# Substitutions in a nanobody directed at triosephosphate isomerase

The target is the glycolytic enzyme triosephosphate isomerase from Chloroflexota, possibly represented by a single domain. Its site is formed mainly by two helical stretches and their adjoining loops. The binder is a nanobody of 118 residues.

Target sequence: MTIYIFGNWKMNLTADESVSLAANIQEQTNTIPEIDVCISVFPALPNIYPVYDAINGGNILIGAQNIHTEISGSFTGETSVAMLDGVCAYLLVGHSERRALFQESNANINSKIALAIDFNIRPVLCVGELDYEDNPGVSPDSILSSQLNEALHGLPASKITEILFAYEPLSAIGTGTPMSPELVDRKLKFIKETVAFKSGSTIASKDVAVMYGGSVTPDNATSYLGLKSVDGLLVGGASLVADSFIEICHLAGN

Starting nanobody: ELQLVESGGGLVQAGGSLTVSCAASGRISSIVIMGWSRQAPGKERELVAVISSDGGISYADTVKGRFTISRDNAKNTLYLQMNSLKPEDTAMYYCAALLSSSDPKTYWGQGTQVTVSG

Predicted starting complex, target first:
Amino acid sequence: MTIYIFGNWKMNLTADESVSLAANIQEQTNTIPEIDVCISVFPALPNIYPVYDAINGGNILIGAQNIHTEISGSFTGETSVAMLDGVCAYLLVGHSERRALFQESNANINSKIALAIDFNIRPVLCVGELDYEDNPGVSPDSILSSQLNEALHGLPASKITEILFAYEPLSAIGTGTPMSPELVDRKLKFIKETVAFKSGSTIASKDVAVMYGGSVTPDNATSYLGLKSVDGLLVGGASLVADSFIEICHLAGN
Amino acid sequence: ELQLVESGGGLVQAGGSLTVSCAASGRISSIVIMGWSRQAPGKERELVAVISSDGGISYADTVKGRFTISRDNAKNTLYLQMNSLKPEDTAMYYCAALLSSSDPKTYWGQGTQVTVSG
Repeated sequence: MTIYIFGNWKMNLTADESVSLAANIQEQTNTIPEIDVCISVFPALPNIYPVYDAINGGNILIGAQNIHTEISGSFTGETSVAMLDGVCAYLLVGHSERRALFQESNANINSKIALAIDFNIRPVLCVGELDYEDNPGVSPDSILSSQLNEALHGLPASKITEILFAYEPLSAIGTGTPMSPELVDRKLKFIKETVAFKSGSTIASKDVAVMYGGSVTPDNATSYLGLKSVDGLLVGGASLVADSFIEICHLAGN
Repeated sequence: ELQLVESGGGLVQAGGSLTVSCAASGRISSIVIMGWSRQAPGKERELVAVISSDGGISYADTVKGRFTISRDNAKNTLYLQMNSLKPEDTAMYYCAALLSSSDPKTYWGQGTQVTVSG
């Protein structure tokens, strides 16, 4: 089965730095069979085309961190999915930072998912109970299930099969204690079961691809990659460090 | 162990109404989501209606406005009230429940047949 290793660069790197990092990753990972490991980077919007020009035709794919819900119009400053057609393979939707800082709603996420699929761009739907303390009396599982239900609302099984999922762990859920790999595995299985349930079980839970989006380093990557329910890693800060991200890709390949 | 038992299916004329029910027993306190799915002969299973433990409800577009999902917590029973039935609503109706992430598994009932004639 293919393991997904996705690097979210967030609002980092100049164009030259982005090109250098992407080229270095490609050069150091081109021996990993693409059937075994799918590698994608997610540059900041201004850096997407410089990176594409530098690495197109190799093993590294490109994703976008966001789009607007409309294809075009009077939306000064926004980026349309149509502007990314033929360049981006993936799109992040519902990342915790966008939910928290830019008030990305589940309805907006649902619209972005549908739009991306129509342009053959696979959405990566981020879910997590990161705002649990703002919802007293609601269980963390209910927060996850609500995010999934609302984001997938009205989508047929044929579109749901195009979606990749990423779990952003609740780092402060009631204890301040990091989740064990065992608990992470159960959370990812819960996400798979919820998605399968939402499809009317047309999609088997084992066929739902879910990535772990917590803090990943070369030192801990194998603890998560060895989990039955983990299909990949959505890597943040470590994806900005070439040696670290390259090592994570090679660990996924063995 | 969670168990789900559907009942109330049968033959009904087009334009009529029918209620199916699903009695839950066992680990009912762990249920996060319940719902109804249906499968017509030769077709894929289709989600019909969902109710979450917080009371959130959603419906498939094909049944919206005609079907009502409800849950009676005192009786541990899920209901699907089906009004304005059409021949295309003919299917085996399955109750399903998803438990919490401490035991993340979907449980299914055996199904109850609903047949809409005319």

All structures and binding effects described here are predicted by computation, not measured in a laboratory. Numbering is sequential along each chain, without an antibody scheme; residues cited up to 108 are the binder's, and those from 137 onward are the target's. Each step modifies the baseline, the best design so far.

## Step 1: p.Ser58Thr and p.Ala96Leu

The p.Ser58Thr/p.Ala96Leu change is predicted to hurt binding severely. In the baseline, Ala96 of CDR3 rests against target Phe197, while Ser58 of CDR2 only grazes Asn149, His153 and Lys198. The variant cannot be placed reliably on the target. Leucine may be too bulky beside Phe197, although the two substitutions are not separated.

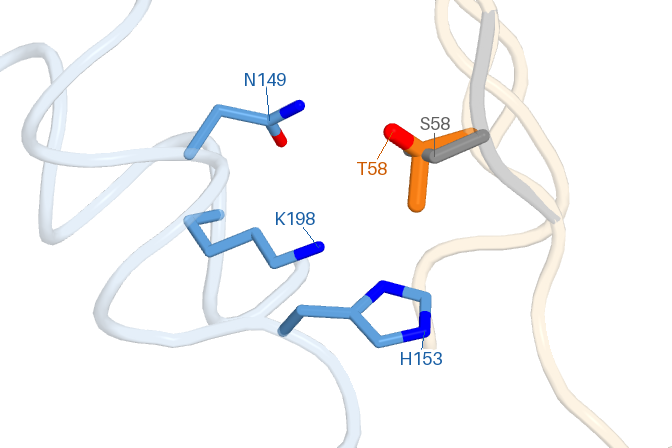
The p.Ser58Thr substitution, overlaid on the baseline pose, with the old side chain gray, the new one orange, and target Asn149, His153 and Lys198 blue. The close-ups each come from a single predicted structure, whose polar contacts are dashed; only those that persist from model to model count as bonds in the text.

## Step 2: p.Leu98Arg and p.Lys105Asp

The p.Leu98Arg/p.Lys105Asp variant shows greatly reduced predicted binding. Binder Leu98 lies among target Phe190, Glu193, Thr194 and Phe197, whereas Lys105 scarcely reaches Glu193. No dependable complex emerges, plausibly because a charged arginine is costly to bury between two aromatic rings.

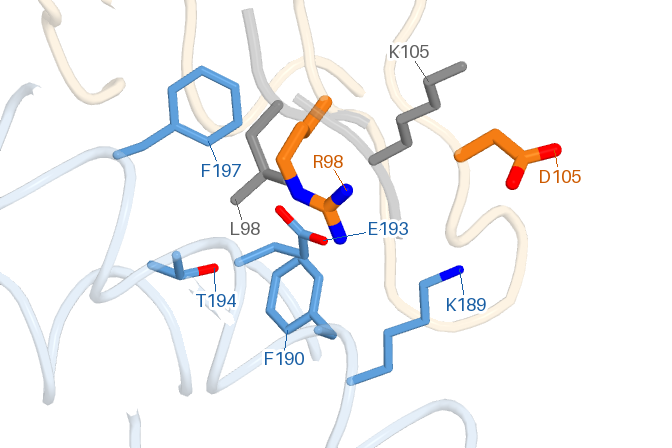
The p.Leu98Arg and p.Lys105Asp substitutions with target Phe190, Glu193, Thr194 and Phe197.

## Step 3: p.Val32Ile and p.Pro104Ser

The p.Val32Ile/p.Pro104Ser form is expected to perform on a par with the baseline and is not retained. In CDR1, Ile32 meets target Asp141 and Phe190 as valine does. Ser104 still lies against Lys189 and Phe190, exchanging proline's backbone hydrogen bond with Lys189 for a bond to the Phe190 backbone. The preserved packing may explain this tolerance.

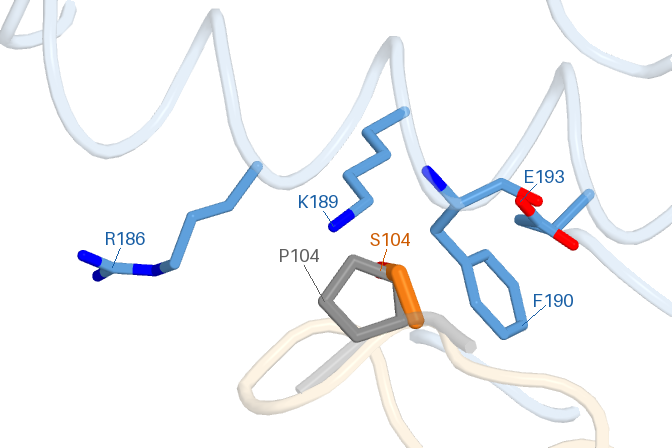
The p.Pro104Ser substitution with target Arg186, Lys189, Phe190 and Glu193.

## Step 4: p.Ser58Thr and p.Ser102Met

With p.Ser58Thr and p.Ser102Met, the design is modelled as a worse binder. Both serines make only marginal contact. Thr58 adds a hydrogen bond to target Asn149, Met102 settles against Arg186, and binder Leu47 reaches Gly200. These gains do not explain the decline. Because Thr58 permits a defined complex here, Leu96 becomes the likelier cause of the disruption in step 1.

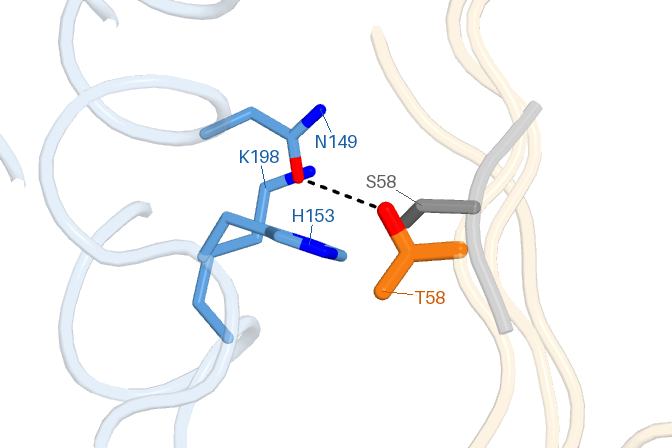
The p.Ser58Thr substitution beside target Asn149, His153 and Lys198.

## Step 5: p.Ile33Tyr and p.Leu98His

The computed affinity with p.Ile33Tyr and p.Leu98His trails that of the baseline by a wide margin. Binder Ile33 touches target Ser145 and shares Phe197 with Leu98. The variant has no convincing orientation, which suggests that one or both polar rings fit this hydrophobic patch poorly.

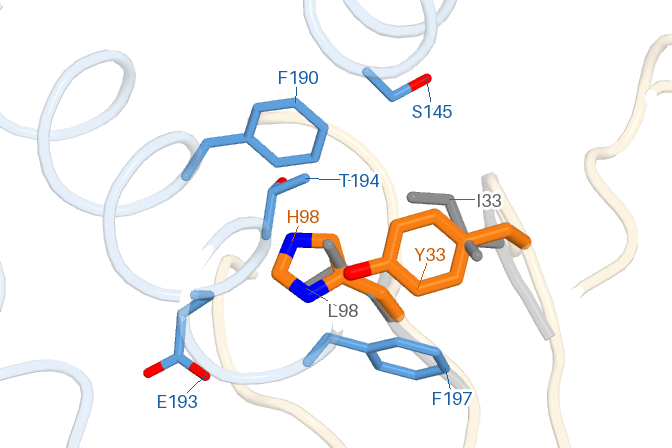
The p.Ile33Tyr and p.Leu98His substitutions, overlaid on the baseline pose, with target Ser145, Phe190 and Phe197.

## Step 6: p.Ser101Trp and p.Pro104Asp

The p.Ser101Trp/p.Pro104Asp change is predicted to hurt binding greatly. Binder Ser101 hydrogen-bonds to target Asp141 through both backbone and side chain while nestling against Lys187 and Phe190; Pro104 covers Lys189 and Phe190. No reliable placement is found. Tryptophan may overfill the serine's niche, and aspartate would bring charge against an aromatic surface.

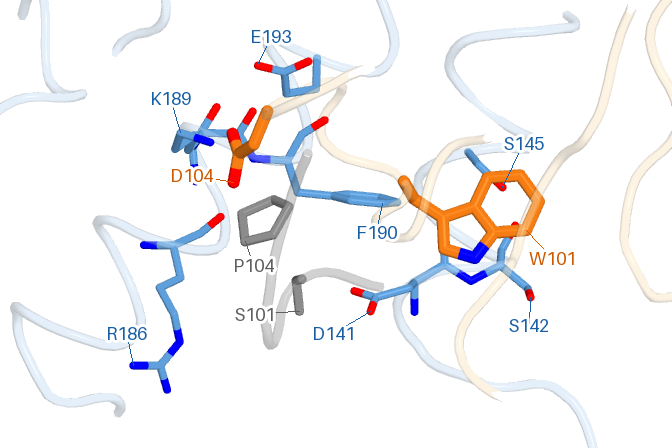
The p.Ser101Trp and p.Pro104Asp substitutions, overlaid on the baseline pose, with target Asp141, Lys189 and Phe190.

## Step 7: p.Ser101Gly and p.Pro104Ala

The p.Ser101Gly/p.Pro104Ala variant shows reduced binding in the model. Gly101 loses both hydrogen bonds to target Asp141, along with the serine's packing. Ala104 keeps the backbone bond to Lys189 but lies against Phe190 alone. Elsewhere, binder Ser100 meets Asp141 and Thr106 loses a hydrogen bond to Glu193. The missing serine hydroxyl is a plausible contributor to the decline.

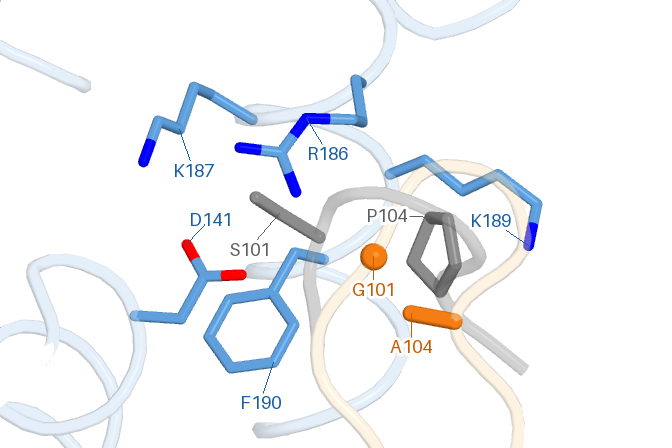
The p.Ser101Gly and p.Pro104Ala substitutions with target Asp141, Lys187, Lys189 and Phe190.

## Step 8: p.Gly35Ala and p.Ser101Thr

With p.Gly35Ala and p.Ser101Thr, the prediction is a far worse binder. Each adds just a methyl group, one where Gly35 skims target Phe197 and the other where Ser101 bonds to Asp141, yet the complex cannot be modelled with confidence. Since threonine retains a hydroxyl, crowding at either position is a reasonable inference. The starting design remains the baseline.

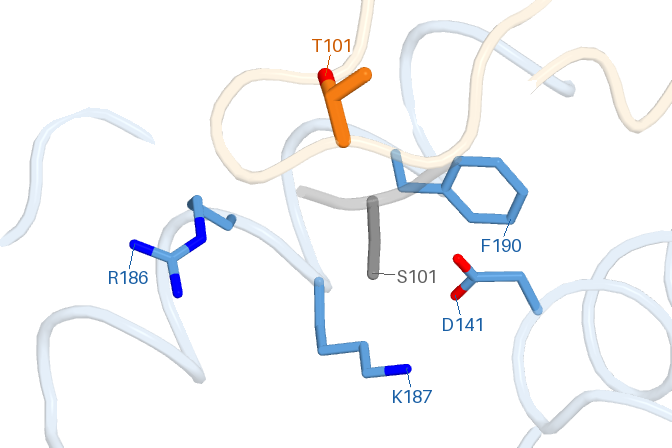
The p.Ser101Thr substitution, overlaid on the baseline pose, with target Asp141, Arg186, Lys187 and Phe190.

## Step 9: p.Ser102Glu and p.Lys105Ala

The predicted affinity conferred by p.Ser102Glu and p.Lys105Ala exceeds that of the baseline, and both are carried forward. Before and after, position 102 only brushes target Arg186, and position 105 only brushes Glu193. The contacts change elsewhere: binder Leu47 meets Phe197, Trp108 meets Gly200 and Asp61 hydrogen-bonds to His153, while Ser53 loses its bond to Ser142. Attraction between Glu102 and Arg186 may help, but the local contacts do not establish a cause.

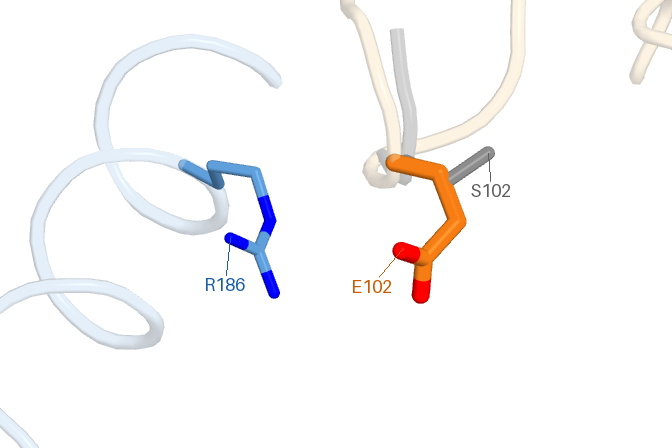
The p.Ser102Glu substitution near target Arg186.

## Step 10: p.Asp54Glu and p.Thr106Asp

The p.Asp54Glu/p.Thr106Asp change is expected to hurt binding. Where Asp54 makes only glancing contact, the longer Glu54 reaches target Val138 and hydrogen-bonds to Ser142 and the Ser139 backbone. Thr106 hydrogen-bonds to Glu193 and touches Phe197; Asp106 keeps only a backbone bond, leaves Phe197 and places its negative charge beside Glu193. That repulsion probably contributes to the loss. Binder Val32 and Ile33 also shed contacts, although Arg45 and Trp108 gain some.

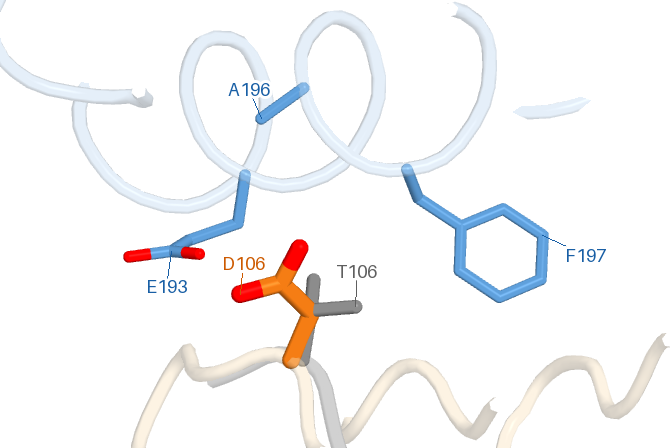
The p.Thr106Asp substitution with target Glu193, Ala196 and Phe197.

## Step 11: p.Gly56Lys and p.Thr106Val

The p.Gly56Lys/p.Thr106Val form is computed to perform better than the baseline and replaces it. Gly56 has no persistent contact, whereas Lys56 forms a salt bridge with target Glu150 and a hydrogen bond to Ser146. Val106, shaped like threonine but nonpolar, gives up the hydrogen bonds to Glu193 and rests against that residue and Phe197. Binder Pro104 also reaches Glu193. Either substitution may supply the gain, but hydrogen bonding at position 106 appears dispensable here.

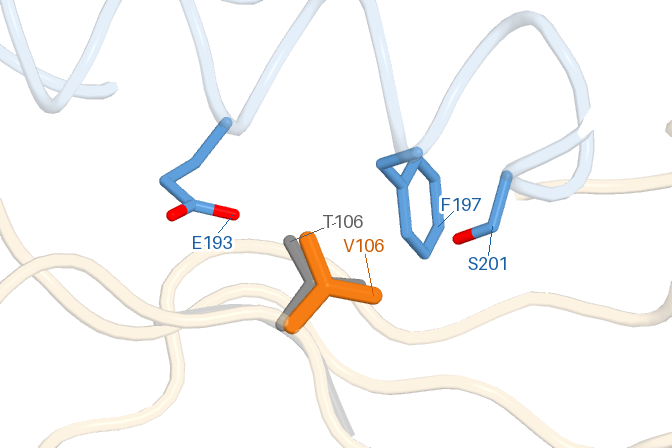
The p.Thr106Val substitution with target Glu193, Phe197 and Ser201.

## Step 12: p.Ile33Ala and p.Ser52Phe

The p.Ile33Ala/p.Ser52Phe variant shows improved predicted binding and becomes the baseline. Ala33 preserves isoleucine's contact with target Phe197 despite its smaller size. Phe52 spreads across Ser145, Ser146 and Asn149, where serine has no lasting contact. The ring plausibly helps by covering more of the helix, and the alanine may leave room for it, though neither is tested alone. Binder Asp54 also settles against Val138.

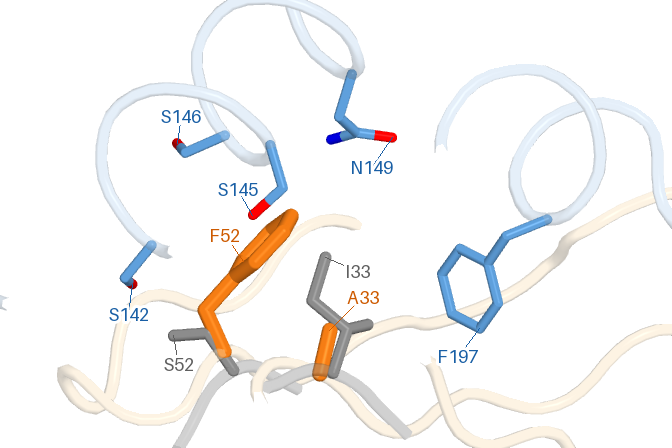
The p.Ile33Ala and p.Ser52Phe substitutions with target Ser145, Ser146, Asn149 and Phe197.

## Step 13: p.Asp54Glu and p.Ala105Arg

The p.Asp54Glu/p.Ala105Arg form is predicted to perform about as well as the baseline, which stays. Glu54 keeps aspartate's contacts with target Val138 and Ser142 and extends its hydrogen bonding to Ser146 and the Ile143 backbone. Arg105, like alanine, hardly engages Glu193. The added bonds may merely replace bonds to water. Tolerance of Glu54 here points to Asp106 as the liability in step 10.

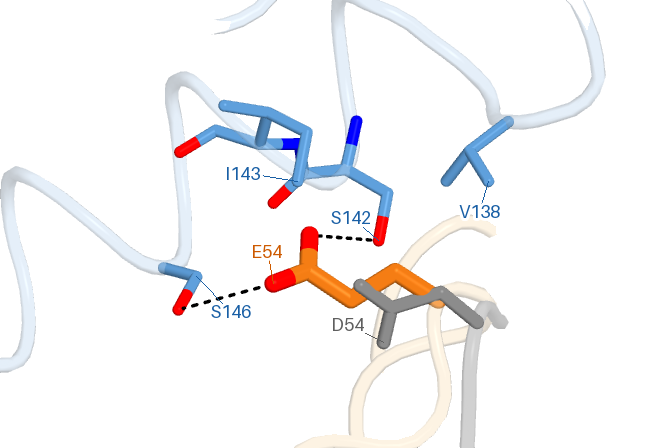
The p.Asp54Glu substitution with target Val138, Ser142, Ile143 and Ser146.

## Step 14: p.Ser58Asp and p.Glu102Asp

Together, p.Ser58Asp and p.Glu102Asp are modelled as a roughly neutral change and are not kept. Ser58 already hydrogen-bonds to target Asn149 in this baseline, and Asp58 adds a bond to His153 without evident benefit. Asp102 remains at the edge of Arg186, preserving glutamate's charge.

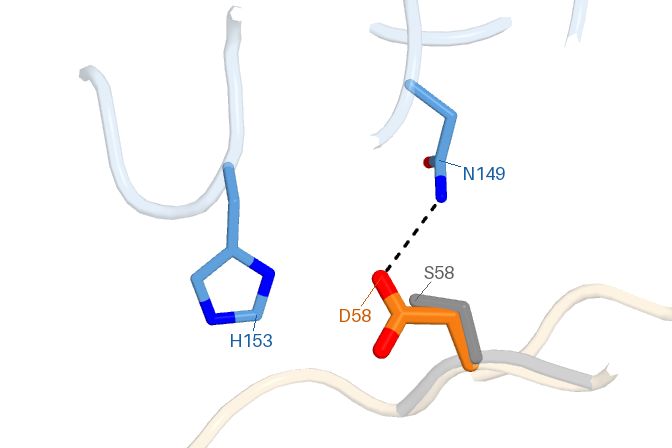
The p.Ser58Asp substitution with target Asn149 and His153.

## Step 15: p.Ser53Thr and p.Asp54Ile

The expected affinity with p.Ser53Thr and p.Asp54Ile approximately equals that of the baseline, so neither is adopted. Thr53 turns a faint contact with target Ser142 into a hydrogen bond. Ile54 lies against Val138 and Ser142, bonding to the latter through its backbone instead of a carboxylate. Position 54 thus seems to accept both acidic and nonpolar side chains.

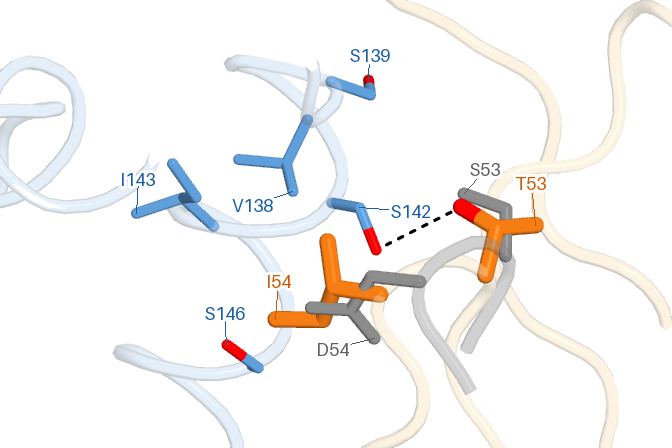
The p.Ser53Thr and p.Asp54Ile substitutions with target Val138, Ser139 and Ser142.

## The resulting design

The best design is that of step 12, carrying p.Ile33Ala, p.Ser52Phe, p.Gly56Lys, p.Ser102Glu, p.Lys105Ala and p.Thr106Val. It is predicted to bind far better than the starting nanobody, through a confidently modelled interface.

Final nanobody: ELQLVESGGGLVQAGGSLTVSCAASGRISSIVAMGWSRQAPGKERELVAVIFSDGKISYADTVKGRFTISRDNAKNTLYLQMNSLKPEDTAMYYCAALLSSEDPAVYWGQGTQVTVSG

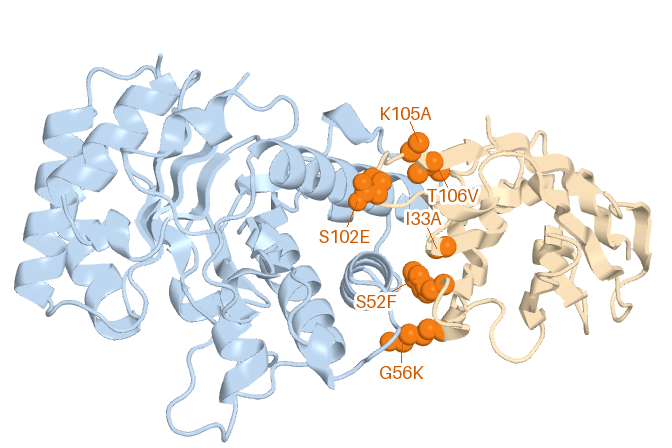
The whole final complex, with the target pale blue, the binder pale orange, and side chains that differ from the start as orange spheres.

## What the predictions favor

The predictions favor a close, nonpolar fit over target Phe190 and Phe197, centered on binder Leu98 and surrounded by Val32, Ala33, Leu47, Val50, Ala96, Pro104 and Val106. They also favor serine at 101, small enough to lie against Phe190 while bonding to Asp141. On the other helix, the preferred combination places an aromatic ring at 52 and a positive charge at 56, facing Glu150. An acid at 102 may complement Arg186, while positions 53, 54 and 105 appear more permissive.

Because substitutions come in pairs, individual liabilities remain inferences. The predictions argue against added bulk at 35, 96 or 101, loss of the hydroxyl at 101, polar or charged replacements for Leu98, and an acid at 106 beside Glu193. Extra hydrogen bonds at the rim do not by themselves signal stronger predicted binding.